# Side-chain choices in a minibinder for a DUF559 protein

The target is a bacterial DUF559 domain-containing protein.

Target sequence: MLETARGLRRKMTSQERKLWYAFLKDYPVKIYKQRIIESFVVDFYCASAHLIIEVDGLIHLQNAAQDRDEARSRRLQAYDLEVLRFTNAEIETQFSDVCSKIDRVIRERRAVFDEEARGDVE

Starting binder sequence: SKEALEKFEKKMQLRFALQNVELLEELFEFQEKLIEKLEEEGEEALEGEVKEYRKYKAKYDKRLAKKLKKQAKEFKKSKKKFLASQ

A model of the two together, with the target as the first chain:
Amino acid sequence: MLETARGLRRKMTSQERKLWYAFLKDYPVKIYKQRIIESFVVDFYCASAHLIIEVDGLIHLQNAAQDRDEARSRRLQAYDLEVLRFTNAEIETQFSDVCSKIDRVIRERRAVFDEEARGDVE
Amino acid sequence: SKEALEKFEKKMQLRFALQNVELLEELFEFQEKLIEKLEEEGEEALEGEVKEYRKYKAKYDKRLAKKLKKQAKEFKKSKKKFLASQ
């Protein structure tokens, strides 16, 4: 459990701070930073899009979902999470493109889940 | 048809995922309170807060497991009804 607290205490890298303060913090839809999902620290998470955003992340939820702990694997699958990954170099040298892609993916995924929330499929 | 069944199953899965993420957001709010506490009081206060988080997480896991069981039952019932209507 100390690893959970250490995960929540982890300081952002400079690239993560750039992405947060220049774009994600003021994004119109709530973005969580530095959250723990089933023992994995994720850099950023958009709940309404079921989307994890990782900067040079080392953790692969697909490998964790194949973990021998079947109950944990079912919990991860139950969220229907997508992971969008960027390198530090992309943040540093292609920042406008990074922001545009995040916005597009969030909008696309939210449209899918908003449609399901309205119950508007026969 | 096979395509209609696959579309039905995917739709049910997305609906359940929406419900499950609502519960995940409650967990995130608890994590936010823990972060705030760590920043204000430092590591020595951490042991009590980590113990409280562990208790909450155990209850969270039980709540989600119960919800998943209900969803599995609902899925079977809805699938049976869907197939009967084909």

All structures and outcomes here are computed predictions, not laboratory measurements.

## The central helices and the target's N-terminal region

What happens when the binder takes E25A and R54V?

Prediction: Binding is expected to stay about the same, so the starting design remains the incumbent, the best design so far. In binder helix 1, Glu25 hydrogen-bonds to target Tyr32 and rests against Ala47, whereas alanine only grazes Tyr32. In helix 2, valine keeps the contact that Arg54 makes with target Met1. Neither long side chain seems essential here.

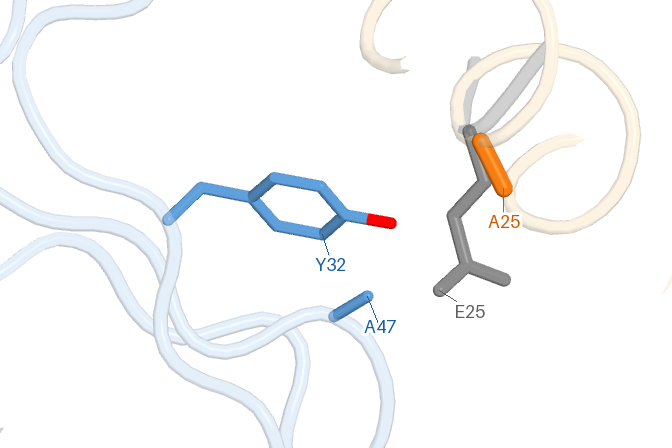
E25A beside target Tyr32 and Ala47, with the old side chain in gray, the new one in orange and target residues in blue. In every panel, a dashed line is a polar contact in that particular model; only those that persist from model to model count as bonds in the text.

How does R54K fare on its own?

Prediction: Modelled binding is essentially unchanged, and the incumbent stays. Lysine keeps the positive charge of binder Arg54 but gives up steady contact with target Met1, which suggests that this contact is worth little.

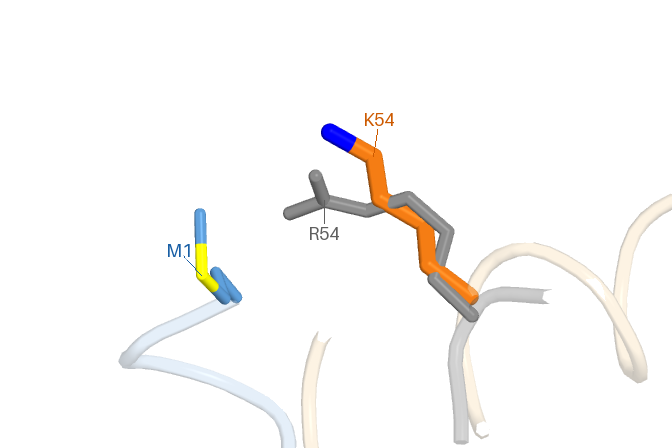
R54K near target Met1.

What does I35Y do?

Prediction: This mutation is predicted to strengthen binding and is carried forward. Ile35, in binder helix 1, leans on target Leu8. Tyrosine keeps that contact, adds one with Gln34, and hydrogen-bonds to the target backbone at Gly7 and Gln34. A hydrophobic ring tipped with a hydroxyl probably suits a site where a leucine lies beside accessible backbone. Binder Val50 also settles against target Thr4 and Ala5.

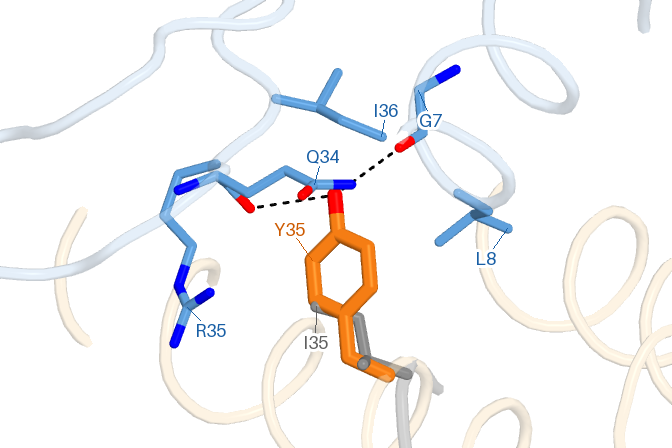
I35Y among target Gly7, Leu8 and Gln34.

What follows from pairing N20Y with Y35Q?

Prediction: The pair is predicted to weaken binding greatly and is dropped. Asn20, in binder helix 1, hydrogen-bonds to the backbone of target Ala78 and nestles against Ala78 and Tyr79. Tyrosine may be too large there, while glutamine at binder position 35 removes the ring that lies against target Leu8. The variant cannot be placed reliably on the target, so both explanations are inferences from the incumbent.

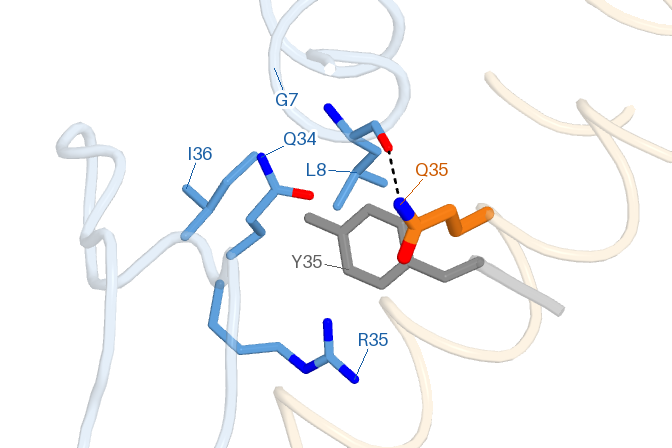
Y35Q with target Gly7, Leu8 and Gln34.

And what of N20R alone?

Prediction: N20R is predicted to diminish binding sharply, so binder Asn20 stays. Again there is no trustworthy bound structure, but this step isolates the position. Arginine, like tyrosine, is much larger than asparagine, and a short amide may be what fits against the backbone of target Ala78.

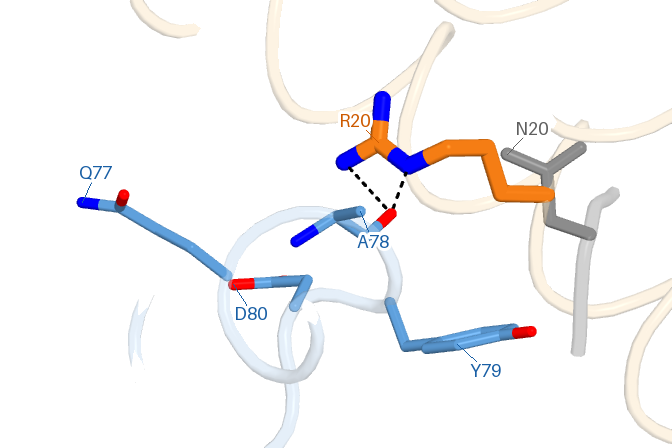
N20R near target Gln77, Ala78, Tyr79 and Asp80.

## Helix 1 along the target's C-terminal helix and His50

How does the binder respond to K11R and L18H?

Prediction: Together they are predicted to boost binding, and both join the incumbent. Binder Lys11 touches target Glu116 before this step, and arginine adds a salt bridge to that contact. Binder Leu18 lies against target Phe113, Glu116 and Ala117, whereas histidine only brushes His50 and Ala117. The gain could come from the charge pairing or from a more polar residue beside this acidic helix, and the step does not separate the two.

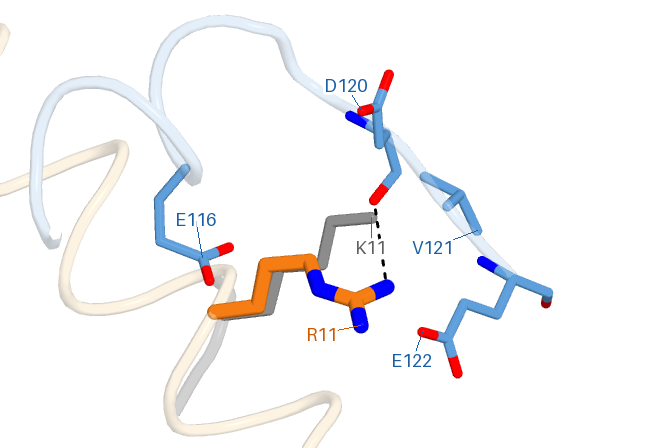
K11R with target Glu116, Asp120, Val121 and Glu122.

What comes of V21Y with V50D?

Prediction: Binding is predicted to weaken markedly, and both valines stay. Val21, in binder helix 1, sits among target Ala47, His50 and Tyr79, and tyrosine exchanges the Tyr79 contact for Ser48. Neighbouring binder Asn20 also stops packing against target Ala78 and Tyr79. In helix 2, Val50 meets target Thr4 and Ala5, while aspartate contacts Leu2 instead. Extra bulk at one site, a charge at the other, or both may disturb a close fit.

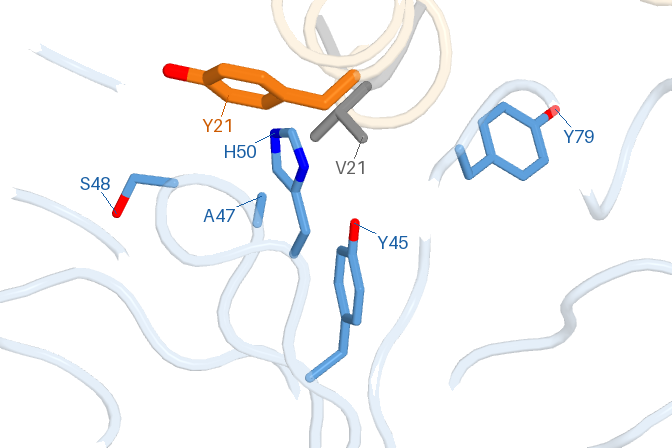
V21Y among target Ala47, Ser48, His50 and Tyr79.

## Helix 2 near target Tyr79, and the start of helix 1

What is the effect of L14F and L68D?

Prediction: This step is predicted to diminish binding substantially and is not kept. Phenylalanine touches target Phe113 and Glu116, just as binder Leu14 does. In helix 2, aspartate loses the contact between Leu68 and target Ala78, and binder Leu64 parts from target Tyr79. Lost hydrophobic packing is the more visible explanation, although a cost from the larger ring cannot be excluded.

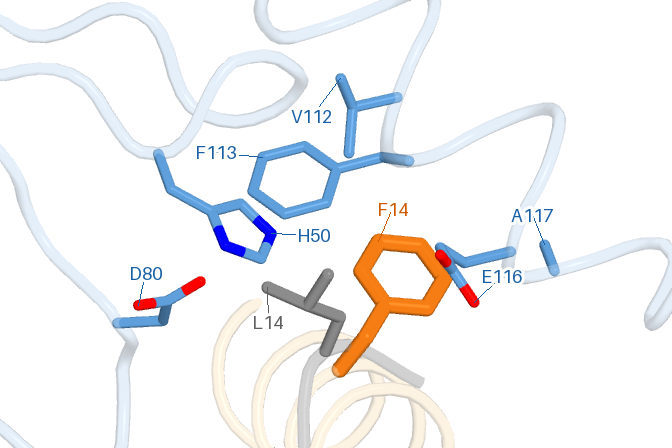
L14F beside target Val112, Phe113 and Glu116.

Where do E49K and L64D lead?

Prediction: They are predicted to weaken binding by a wide margin, leaving the incumbent in place. Binder position 49 only skims target Leu8 with either charge. Binder Leu64 lies across target Arg75 and Tyr79, but aspartate hardly reaches Tyr79, and Leu68 loses target Ala78 as well. A short, charged side chain probably cannot replace leucine's nonpolar surface, even beside an arginine.

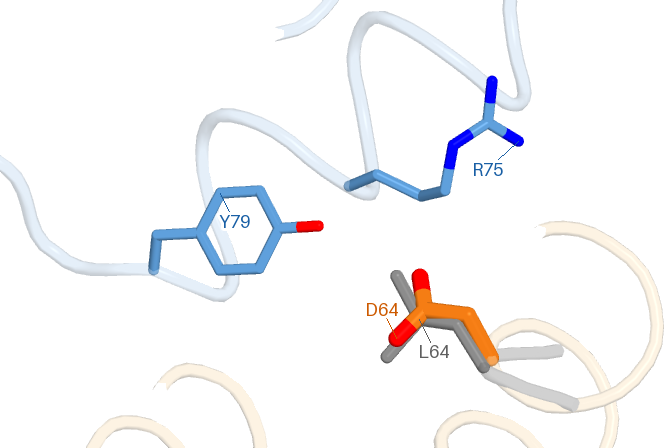
L64D next to target Arg75 and Tyr79.

What if R11Q is combined with L64P?

Prediction: Binding is predicted to diminish steeply, and neither mutation is kept. Glutamine cannot form the salt bridge between binder Arg11 and target Glu116. Proline removes the leucine facing target Arg75 and Tyr79 and, lacking a backbone amide hydrogen, may distort helix 2. No dependable bound arrangement emerges to check either idea.

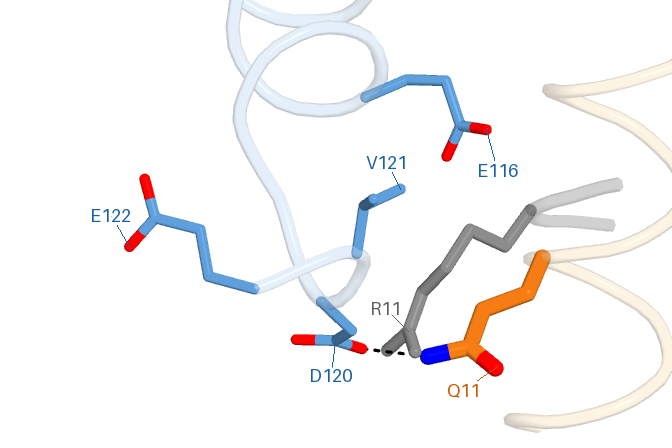
R11Q near target Glu116, Asp120 and Glu122.

## The length of helix 1 and its helix 2 neighbours

How do H18K and F28V affect binding?

Prediction: The pair is predicted to strengthen binding, giving a new incumbent. Where binder His18 makes only glancing contact, lysine forms a salt bridge with target Asp114 and rests on Ala117. At binder position 28, valine retains target Tyr32, Arg35 and Tyr45, but in this model loses Ile37 and a backbone hydrogen bond to Arg35. Binder Leu14 and Glu29 gain contacts with target Val112 and Tyr32, respectively. Better charge matching and a closer fit are both plausible causes.

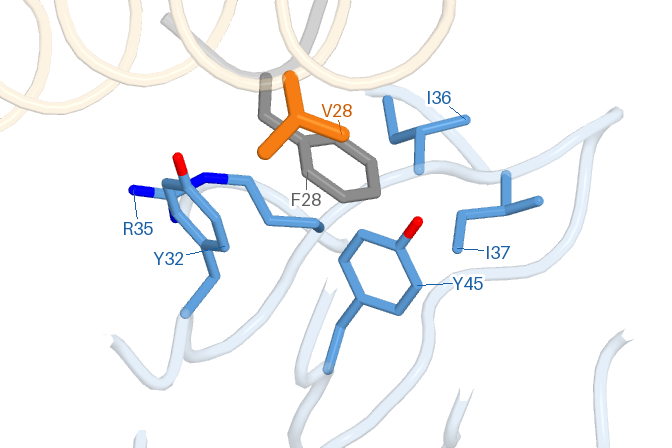
F28V among target Tyr32, Arg35, Ile37 and Tyr45.

What do E32W and L38Y bring?

Prediction: These mutations are predicted to weaken binding and are set aside. Tryptophan lies against target Arg35 but forfeits the salt bridge that binder Glu32 makes with it. Tyrosine loses the contact between binder Leu38 and target Leu8, and scarcely meets Arg9. Either ring may be displacing a better-matched side chain.

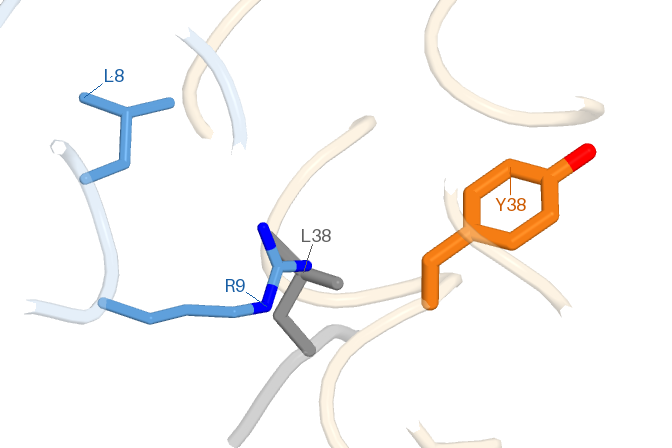
L38Y beside target Leu8 and Arg9.

How does L14I with E29K compare?

Prediction: Computed binding holds roughly level, and the incumbent is retained. At binder position 14, isoleucine keeps target Phe113 and Glu116 but loses Val112. At position 29, lysine still touches target Tyr32, without glutamate's hydrogen bond. The lost contacts appear to matter little.

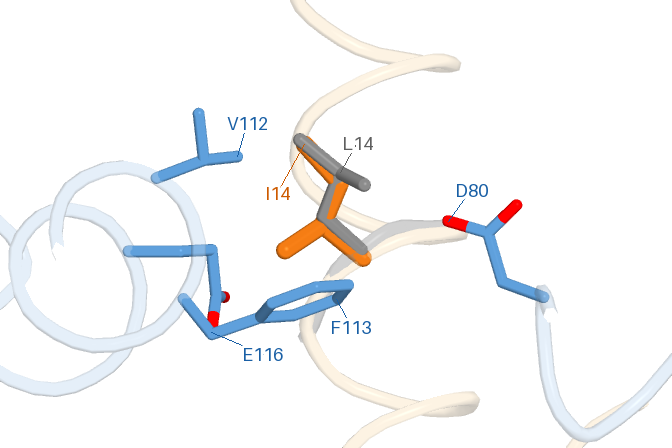
L14I with target Val112, Phe113 and Glu116.

What about L14R with Q31L?

Prediction: The combination is predicted to diminish binding and goes no further. Arginine at binder position 14 keeps target Val112 and Phe113 but loses Glu116, despite their opposite charges. Leucine touches target Gln34 and Ile36, but its side chain cannot reproduce the hydrogen bond from binder Gln31 to the Ile36 backbone. The salt bridge between binder Lys18 and target Asp114 also disappears. New contacts elsewhere, with target Glu38 and Tyr79, apparently do not compensate.

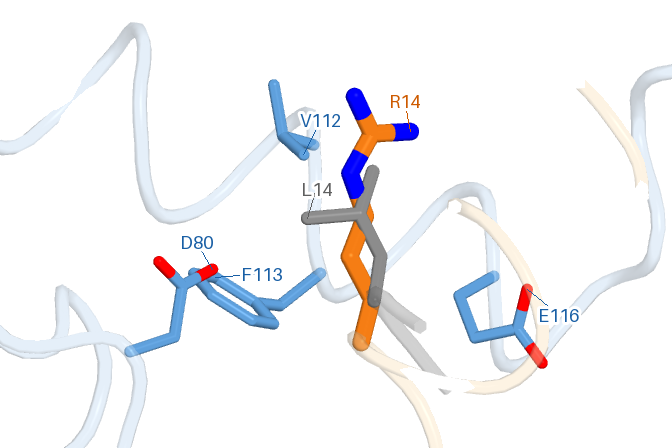
L14R near target Asp80, Val112, Phe113 and Glu116.

What results from L38V and E49A?

Prediction: This step is predicted to boost binding, and both mutations are carried forward. Valine preserves the contact between binder Leu38 and target Leu8. In helix 2, Glu49 has no lasting target contact, and alanine only grazes Leu8. The contacts do not explain the gain, though alanine's preference for helices might contribute.

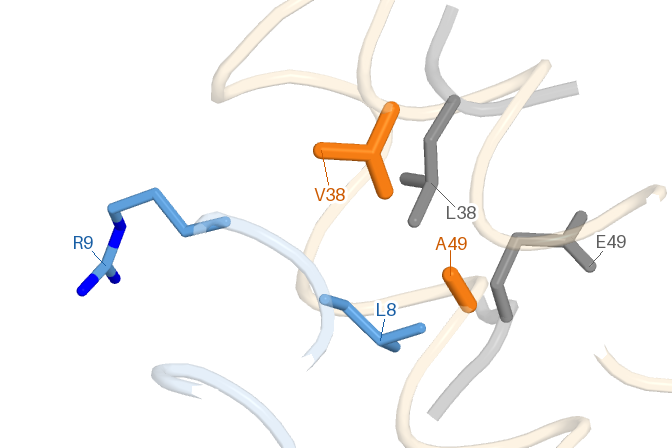
L38V and E49A near target Leu8 and Arg9.

What happens with A17V and Y53F?

Prediction: Binding is predicted to weaken, so the incumbent stands. Ala17, in binder helix 1, lightly touches target His50, Ala78, Tyr79, Asp80 and Phe113, while valine presses on His50 and Asp80. In helix 2, phenylalanine keeps the contacts of Tyr53 with target Thr4 and Ile36. Crowding at position 17 or the missing hydroxyl at 53 could be responsible, but the contacts leave this open.

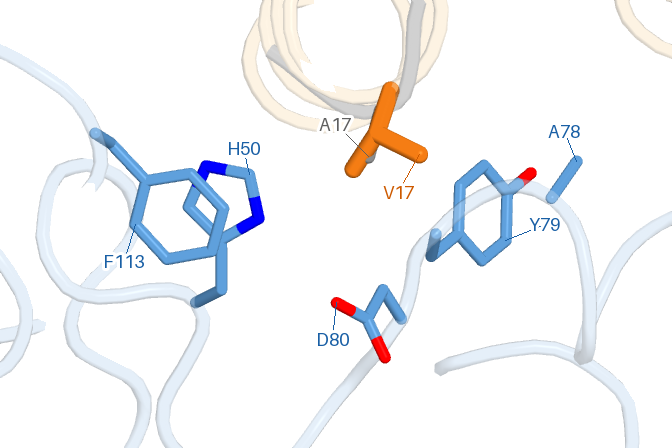
A17V among target His50, Ala78, Tyr79, Asp80 and Phe113.

## The whole interface

The best design carries K11R, L18K (by way of histidine), F28V, I35Y, L38V and E49A. It is predicted to bind far more strongly than the start, and its interface is modelled with confidence.

Final binder sequence: SKEALEKFEKRMQLRFAKQNVELLEELVEFQEKLYEKVEEEGEEALEGAVKEYRKYKAKYDKRLAKKLKKQAKEFKKSKKKFLASQ

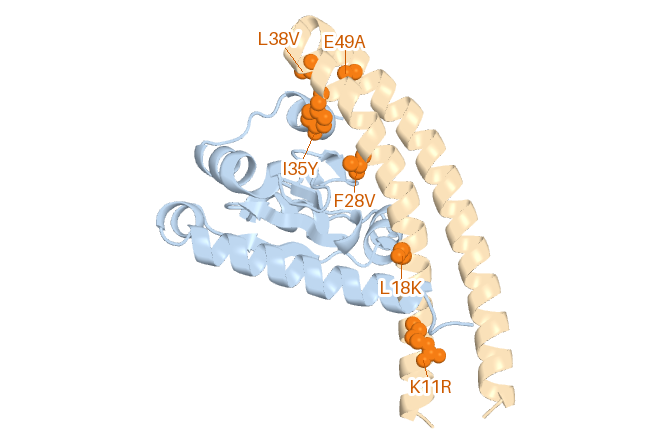
The final complex, with the target in pale blue, the binder in pale orange and side chains that differ from the start as orange spheres.

What does this target want from a binder?

The predictions most clearly favor side chains that hydrogen-bond to the target's backbone. Single mutations support binder Tyr35, which reaches target Gly7 and Gln34, and binder Asn20, which reaches Ala78. Binder Gln31 plays a similar part at target Ile36, though it changes only as part of a pair.

Paired steps also suggest keeping aliphatic side chains on the binder: Leu14 against target Phe113, Val21 against Ala47 and His50, Val50 against Thr4 and Ala5, and Leu64 and Leu68 along Arg75, Ala78 and Tyr79. Valine appears sufficient at binder positions 28 and 38, as does alanine at 49. The favored charges complement the target's, with binder Arg11 and Lys18 facing Glu116 and Asp114, and binder Glu32 facing Arg35. Binder positions 25, 29 and 54 look tolerant.

The predictions argue against arginine at binder position 20. With less certainty about each individual mutation, they also disfavor aspartate at 50, 64 or 68, proline within helix 2, and added bulk at 14, 17, 21, 32 or 38.